The starting design was a 66-residue minibinder modelled against an ImmA/IrrE family metallo-endopeptidase from Actinomycetes. It sat with its third strand paired along a strand of the target and its first helix resting alongside. All structures and binding effects described here were computed, and however believable, none was measured.

Target sequence: MAELVWESAQRLATDTLSTHWADSSFPVDPFRIAKKLGIDVSVAPLPDNLSGMIVGQGDLIRAYVDSSEPVTRQRFTCAHEVGHYIERMELANDDDYSFEDKRGSGHYDLHEFFADEFAGNLLMPRSEIDRLKSAGYSLVRIAGHFGVSPQALRQRLTRLAKIDAAIAR

Starting binder: MKSLRDRFLDLLRRFIPPLFRNSSSSNSISPGDTIFLRARGDRIERAAIYDEDGRLAYLFRLTHKR

Here is the predicted structure of the unmutated complex.
Amino acid sequence: MAELVWESAQRLATDTLSTHWADSSFPVDPFRIAKKLGIDVSVAPLPDNLSGMIVGQGDLIRAYVDSSEPVTRQRFTCAHEVGHYIERMELANDDDYSFEDKRGSGHYDLHEFFADEFAGNLLMPRSEIDRLKSAGYSLVRIAGHFGVSPQALRQRLTRLAKIDAAIAR
Amino acid sequence: MKSLRDRFLDLLRRFIPPLFRNSSSSNSISPGDTIFLRARGDRIERAAIYDEDGRLAYLFRLTHKR
Repeated sequence: MAELVWESAQRLATDTLSTHWADSSFPVDPFRIAKKLGIDVSVAPLPDNLSGMIVGQGDLIRAYVDSSEPVTRQRFTCAHEVGHYIERMELANDDDYSFEDKRGSGHYDLHEFFADEFAGNLLMPRSEIDRLKSAGYSLVRIAGHFGVSPQALRQRLTRLAKIDAAIAR
Repeated sequence: MKSLRDRFLDLLRRFIPPLFRNSSSSNSISPGDTIFLRARGDRIERAAIYDEDGRLAYLFRLTHKR
């Protein structure tokens, strides 16, 4: 039975944490995870309104994160690029480099959706969100605990609610 | 106005200059290489570079600010 994109992102982020973030501390450091995966990450000024970039050259993997953005954004971008790496390594599909977009130019890119879901699951695991909400933490305090912006946490909560609604159907 | 290919190569020259070092390195981009680009309008999202032997040399994914 084929997994949905959000299911794959959740499973693979959980596996990544299990393997490369063994002490389960918060905030999760995506730069340390990237290093353990063999990704050479640089934080540098990026041109052309880029927030990040990942480059594969044989076995060599480099990622770049834009230094001009707030640190919370840089952390999310790093997790996002790790998501692209994980998708390629674990879900490899040569069609990922097809230059035909069968859904048209206005359609949401499912690979970007995967990378965002992966980053959300990596930095803000549902079990820890639930634990902190049950402990009475405000959303601002929860965002601080994860090292993300309150906006990123709100987007995460919205996506989780959509998943829960889809399951309840 | 520069083509998408020329804009991509300019970005690489600015950001990853070693890719354009001379022929003594298998890591360089040369005129005989094949470049595939996927873009949305003027935003380049993906690229693949194949060498003259048809081997995949580089894969790029560019993440744009939202």

The backbone of binder L59, R61 and T63 hydrogen bonded to the target between S51 and G56. Binder L11, F15, I16, F60 and L62 covered a largely nonpolar surface made of target P47, L46, L50, M53, V55 and Y64, while binder F36 and R38 lay against target F99. Binder R38, R46, R61, K65 and R66 formed salt bridges with acidic target residues.

Round 1 combined three binder mutations, D to E at position 6, L to R at position 56 and A to T at position 57, and scored level with the start, which remained the current lead. The new loop arginine formed a salt bridge with target D94 but also came near target R88, so attraction and repulsion may have cancelled. Position 6 stayed off the interface, and position 57 only grazed it.

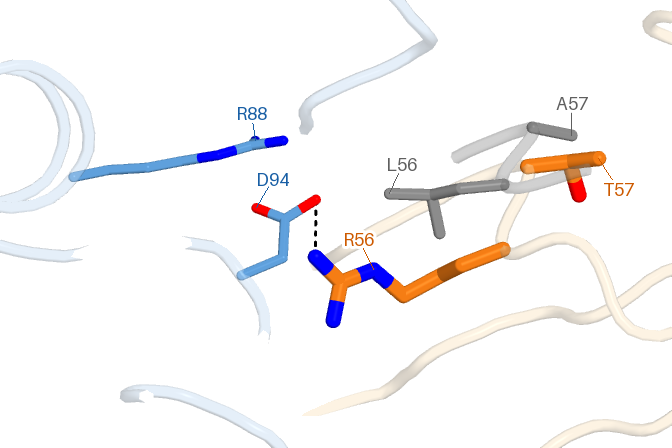
L to R at position 56 and A to T at position 57 near target R88 and D94, with old side chains gray, new ones orange and target residues blue. Throughout, dashed lines are the polar contacts of just the one model drawn; the description keeps to bonds found in a majority of the models.

Round 2 changed R to E at position 46, in the binder's second strand, with no real change in score. The arginine had formed a salt bridge with target D109 and a hydrogen bond to the backbone of target D96, whereas glutamate only brushed target H111. Those bonds appeared dispensable in this design, and the lead was unchanged.

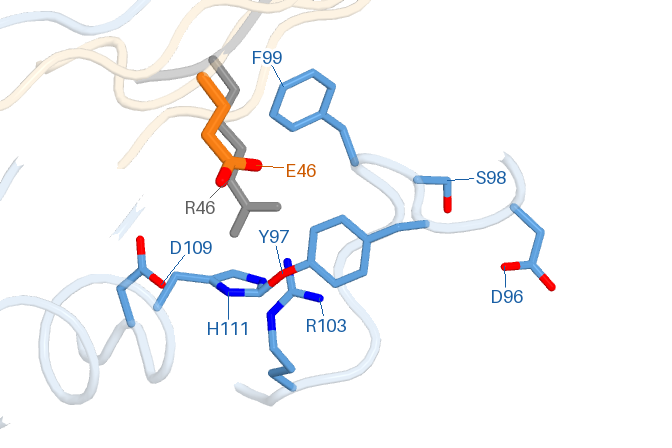
R to E at position 46, with target residues including D96, F99, D109 and H111.

In round 3, F to R at position 60 scored far below the current lead. The phenylalanine, in the pairing strand, had rested on target V55, and the variant could not be placed reliably on the target. A charged group probably suited this nonpolar spot poorly.

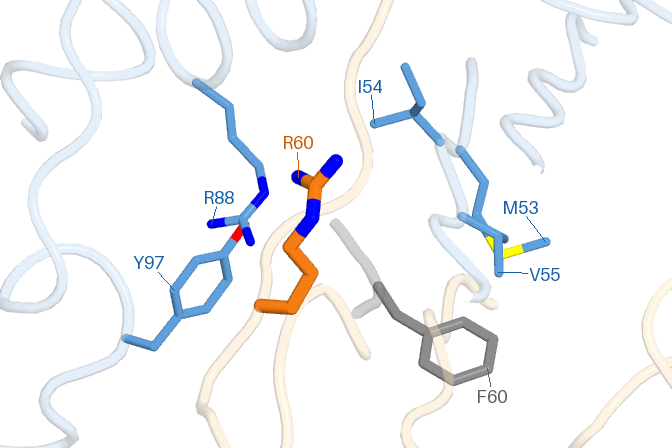
F to R at position 60, overlaid on the earlier design's pose, with target M53, I54 and V55.

Round 4 brought together F to E at position 36, F to E at position 60 and L to Y at position 62, and was predicted to destabilize the complex severely. The original side chains had covered target F99, V55 and the L50/M53 pair, respectively. No dependable pose emerged. Another charge at position 60 was a plausible cause, though its effect could not be separated from the others.

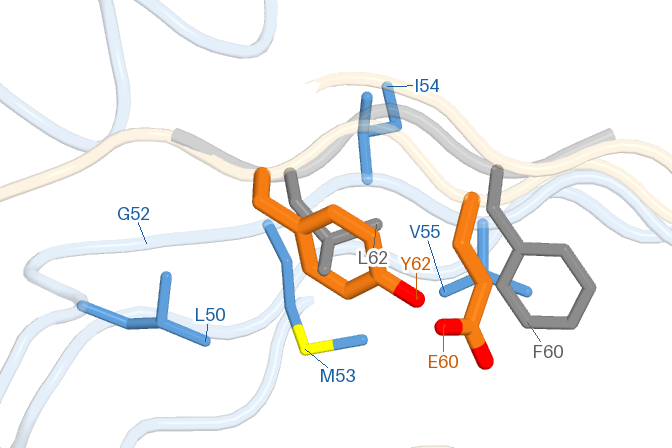
L to Y at position 62 and F to E at position 60, with target L50, M53 and V55.

A to R at position 57, in round 5, scored about the same as the current lead and was not kept. Alanine had only skimmed target G56, Q57 and G58, and the much longer arginine found no firmer partner.

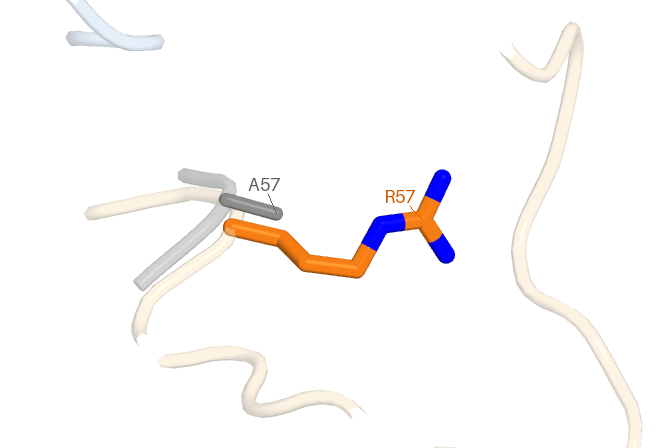
A to R at position 57, with no target residue near enough to draw.

Round 6 tried A to S at position 57 and left predicted stability essentially unchanged. Serine grazed the same target residues as alanine. Together with the threonine and arginine variants, this suggested that the side chain here contributed little, despite belonging to the pairing strand.

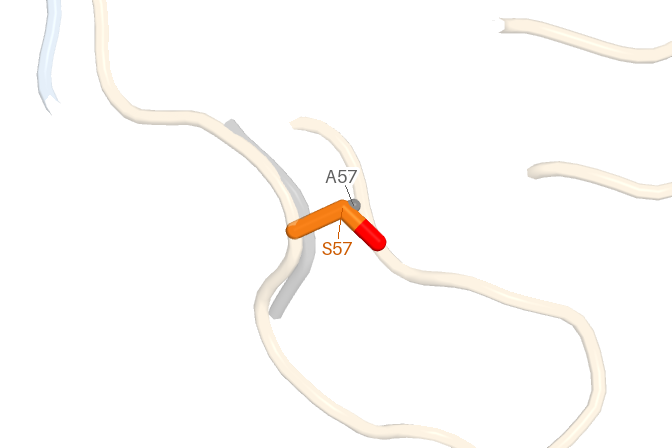
A to S at position 57, with no target residue within drawing range.

Round 7, K to Y at position 65, scored below the current lead. In the binder's tail, lysine had formed a salt bridge with target D66, a hydrogen bond to target S68 and a backbone pairing with target N49. Tyrosine gave these up, though it lay against target N49, S51, E69 and R73. A neutral ring was probably a poor substitute for a flexible positive side chain beside the target's D66 and E69.

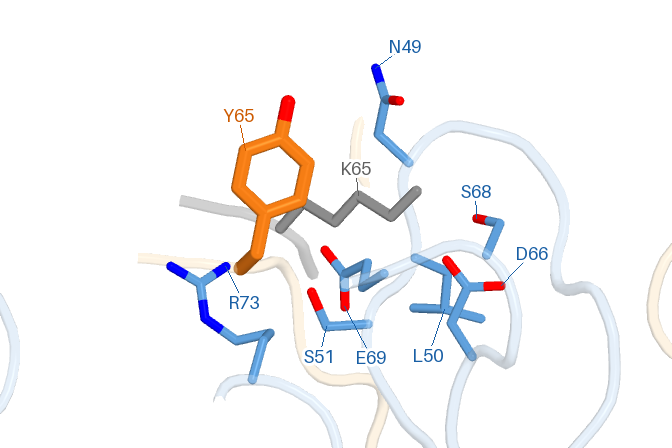
K to Y at position 65, with target N49, S51, D66, S68, E69 and R73.

In round 8, R to K at position 14 made no appreciable difference to the score, and arginine stayed. Neither side chain in this first-helix position held a lasting contact with the target. Binder H64 and K65 picked up hydrogen bonds to the target's loop at D48 and N49, without evident benefit.

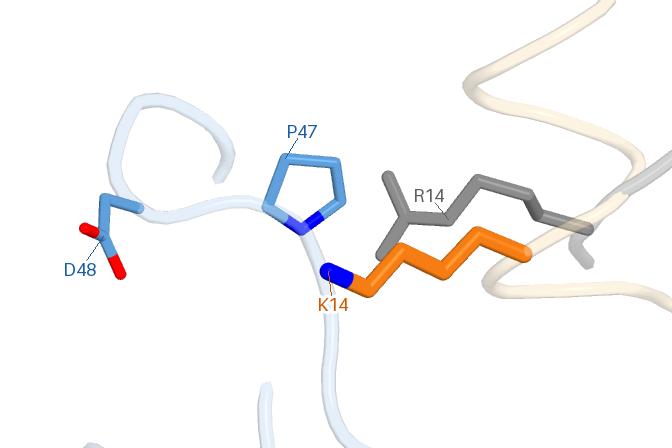
R to K at position 14, with target P47 and D48.

Round 9 changed F to L at position 20 and was predicted to stabilize the complex, so this variant became the current lead. The phenylalanine, in the second helix, had no consistent target contact, and leucine only brushed target Q57 and R62. Binder H64 and K65 gained bonds to target N49 and D48, but similar gains had not helped in round 8. The contacts therefore left the improvement unexplained.

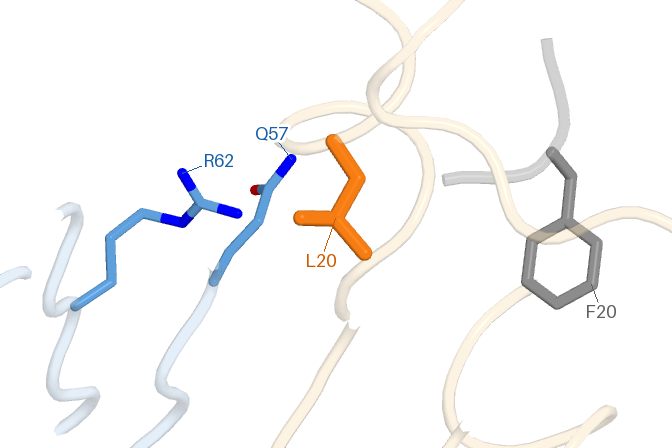
F to L at position 20, with the old binder overlaid on the new pose, beside target Q57 and R62.

With K to Q at position 65, round 10 fell below the current lead. Glutamine kept the backbone pairing with target N49, but offered target D66 a hydrogen bond in place of the salt bridge and lost touch with target D48 and L50. As with tyrosine, the missing positive charge was a likely reason.

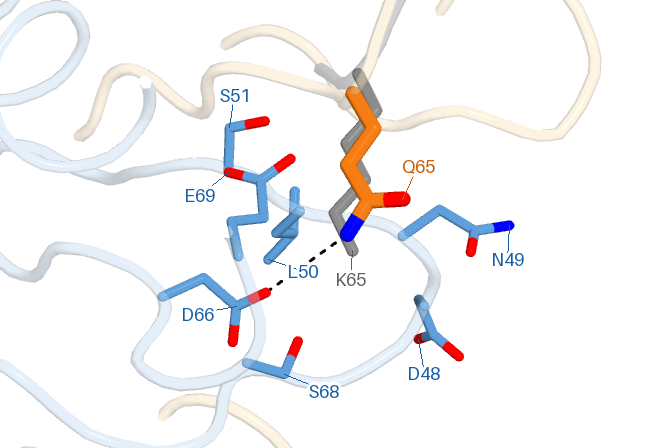
K to Q at position 65, with target D48, N49, L50, D66 and E69.

Round 11 combined A to L at position 57, K to A at position 65 and R to M at position 66, and was predicted to destabilize the complex. Leucine remained peripheral, and alanine reached only target N49. Methionine lost the arginine's salt bridge with target D116 and its hydrogen bond to target Y108. The result fitted the earlier losses at position 65, but did not show whether position 66 mattered separately.

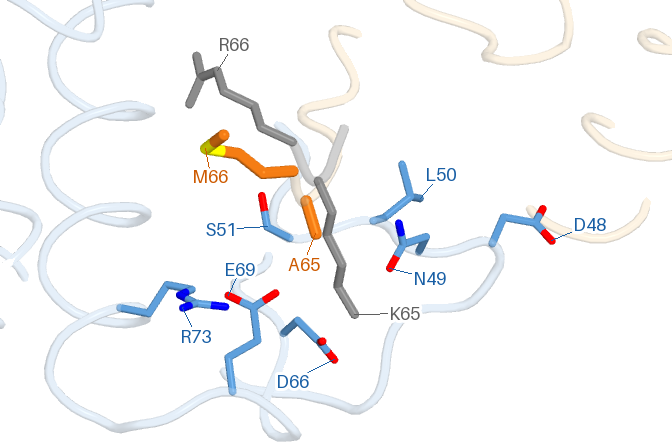
K to A at position 65 and R to M at position 66, with target N49, D66, E69 and R73.

Round 12, T to K at position 63, also scored below the current lead. The backbone bonds to target S51 and G52 survived, as did packing against target H80, but threonine's hydrogen bond to target E81 disappeared. Lysine formed no salt bridge in return. This site seemed to prefer a short hydroxyl-bearing side chain, even with an acidic residue close by.

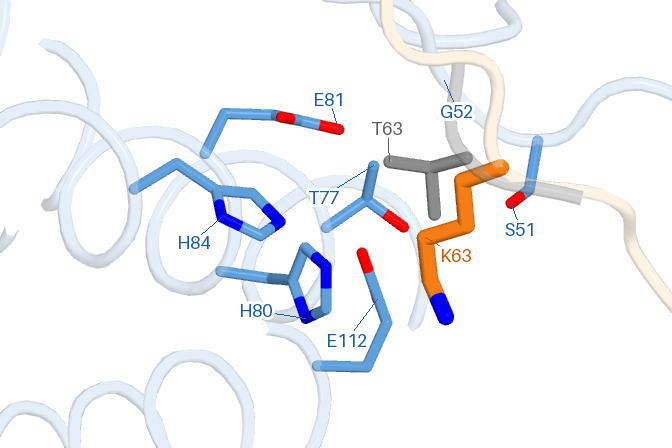
T to K at position 63, with target S51, G52, H80 and E81.

Round 13 introduced Y to R at position 58, R to N at position 61 and T to R at position 63, and scored far below the current lead. In the lead, binder Y58 lay on target Q57, while binder R61 rested on target H84 and H111 and formed salt bridges with D96 and E112. The variant had no trustworthy pose. Losing those bridges and the threonine's bond to target E81 could both have contributed.

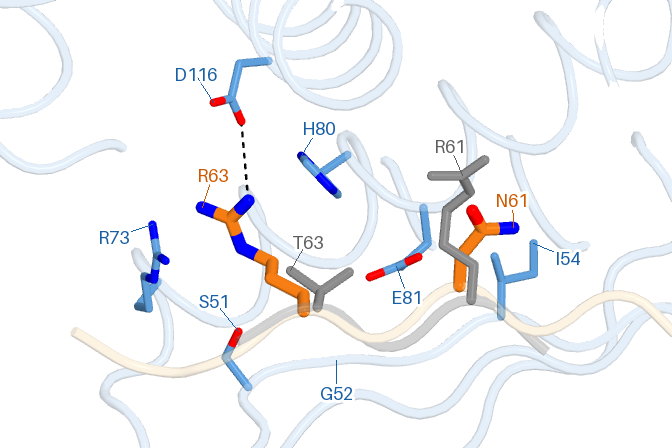
T to R at position 63 and R to N at position 61, with target G52, I54, H80 and E81.

In round 14, N to L at position 27, F to V at position 60 and R to Y at position 66 were together predicted to destabilize the complex. Leucine lost the asparagine's hydrogen bond to target Q57, and tyrosine lost the salt bridge with target D116. Valine still touched target M53 and V55, consistent with a nonpolar preference at position 60, although it offered less surface than phenylalanine. No single mutation could be blamed.

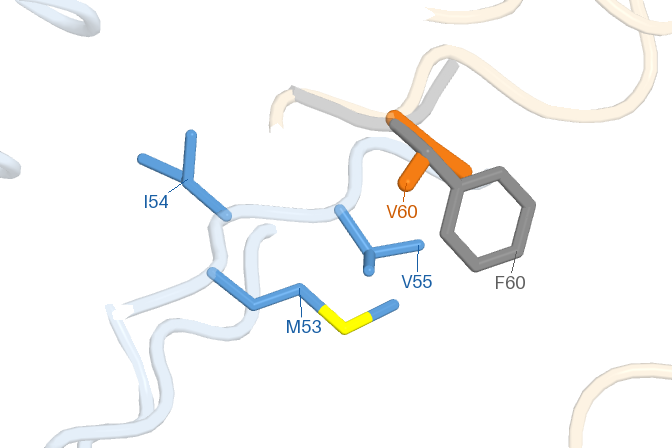
F to V at position 60, with target M53, I54 and V55.

Round 15 made three mutations, P to D at position 18, F to E at position 36 and R to Q at position 40. It scored above the current lead, and all three were carried forward. Where proline had made no steady contact, aspartate came just within reach of target R62, a complementary charge. Glutamate still lay on target F99, so that contact did not require a ring. Position 40 remained marginal, shifting from target D109 to G106. Which mutation helped was unresolved.

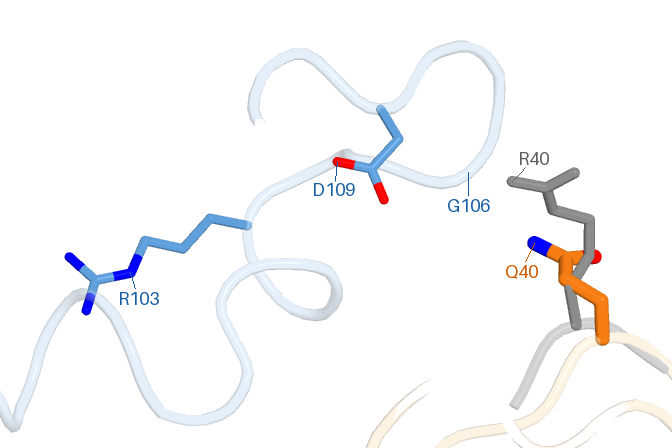
R to Q at position 40, with target R103, G106 and D109.

Round 16 returned to R to E at position 46 and scored on a par with the current lead, which was retained. Here the arginine had lain against target F99. Glutamate made no lasting contact, and binder E36, R38 and A48 also came away from that ring. New contacts from binder R61 to target H84 and H111 may have compensated.

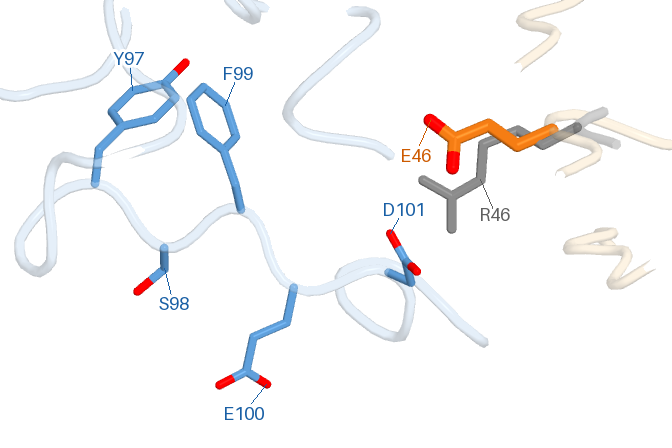
R to E at position 46, with target Y97, F99 and D101.

L to A at position 19, in round 17, was predicted to stabilize the complex and became the current lead. The second-helix leucine had touched target V55, and alanine gave that up. However, binder L11 and F15 gained packing on target M53, and binder R14 hydrogen bonded to the backbone of target P45. The smaller side chain may have let the first helix settle more closely.

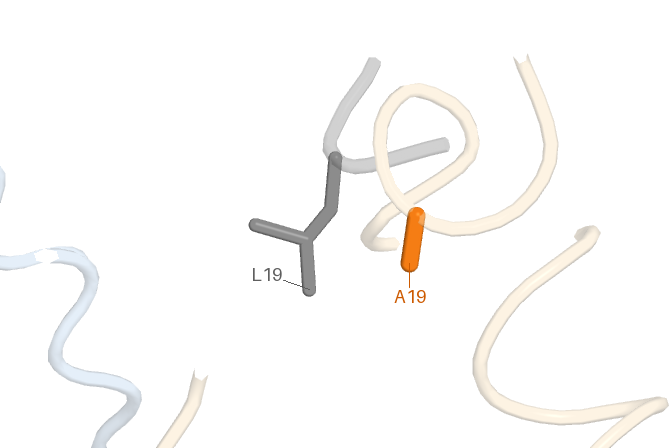
L to A at position 19, with the old binder overlaid on the new pose and no target residue close enough to draw.

Round 18 combined L to P at position 4, R to E at position 46 and L to R at position 56, and scored far below the current lead. Glutamate kept contact with target F99, but the arginine at position 56 approached target R88 without its earlier salt bridge. Proline, which was off the interface, may have disturbed the first helix, and binder F15 and I16 lost contacts with target M53 or Y64. The contributions could not be separated.

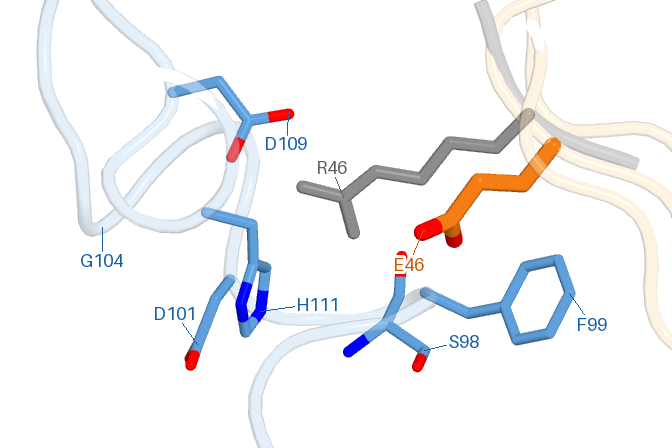
R to E at position 46, with target F99, D101, G104 and D109.

Round 19 tested R to E at position 46 alone and was predicted to destabilize the complex sharply. The arginine's packing on target F99 gave way to a glancing contact with target R103. This mutation could thus have accounted for much of the loss in round 18. A negative charge near target D101 and D109 might be unfavorable, but the same mutation had twice been neutral, and the contacts did not explain the difference. Its cost evidently depended on the rest of the design.

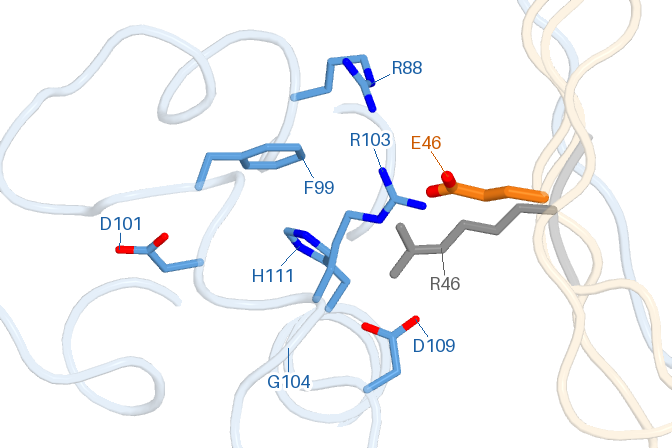
R to E at position 46, with target F99, D101, R103 and D109.

The best design overall came from round 17. It carried D18, A19, L20, E36 and Q40, scored far above the start and had a confidently predicted interface, in which binder D18 formed a salt bridge with target R62.

Final binder: MKSLRDRFLDLLRRFIPDALRNSSSSNSISPGDTIELRAQGDRIERAAIYDEDGRLAYLFRLTHKR

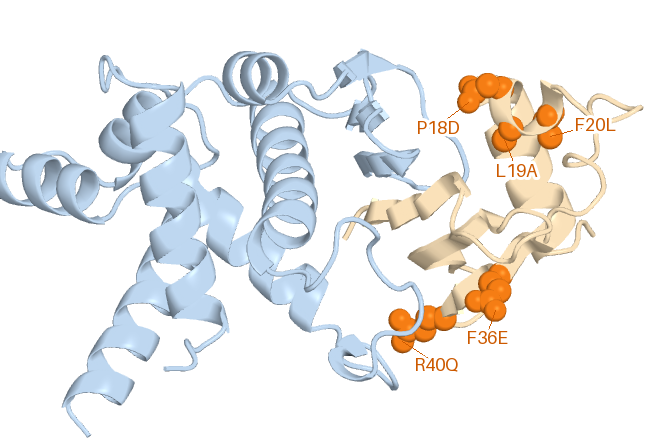
The whole final complex, with the target pale blue, the binder pale orange and side chains that differ from the start shown as orange spheres.

For this target, the predictions favored a binder strand paired with target S51 to G56, flanked by nonpolar side chains at binder positions 11, 15, 16, 60 and 62 over the surface around target M53, V55 and Y64. Phenylalanine at position 60, threonine at 63 beside target E81 and lysine at 65 beside target D66 had the clearest support. Arginines at 61 and 66 met acidic partners, though they were only changed alongside other residues, and arginine was the safer choice at 46, against target F99. The gains came from smaller side chains at 19 and 20 and from the joint mutations at 18, 36 and 40, while position 57 was tolerant. The predictions argued against a charge at 60, a long basic side chain at 63 and a neutral residue at 65, and against assuming that a mutation harmless in one design would stay harmless in the next.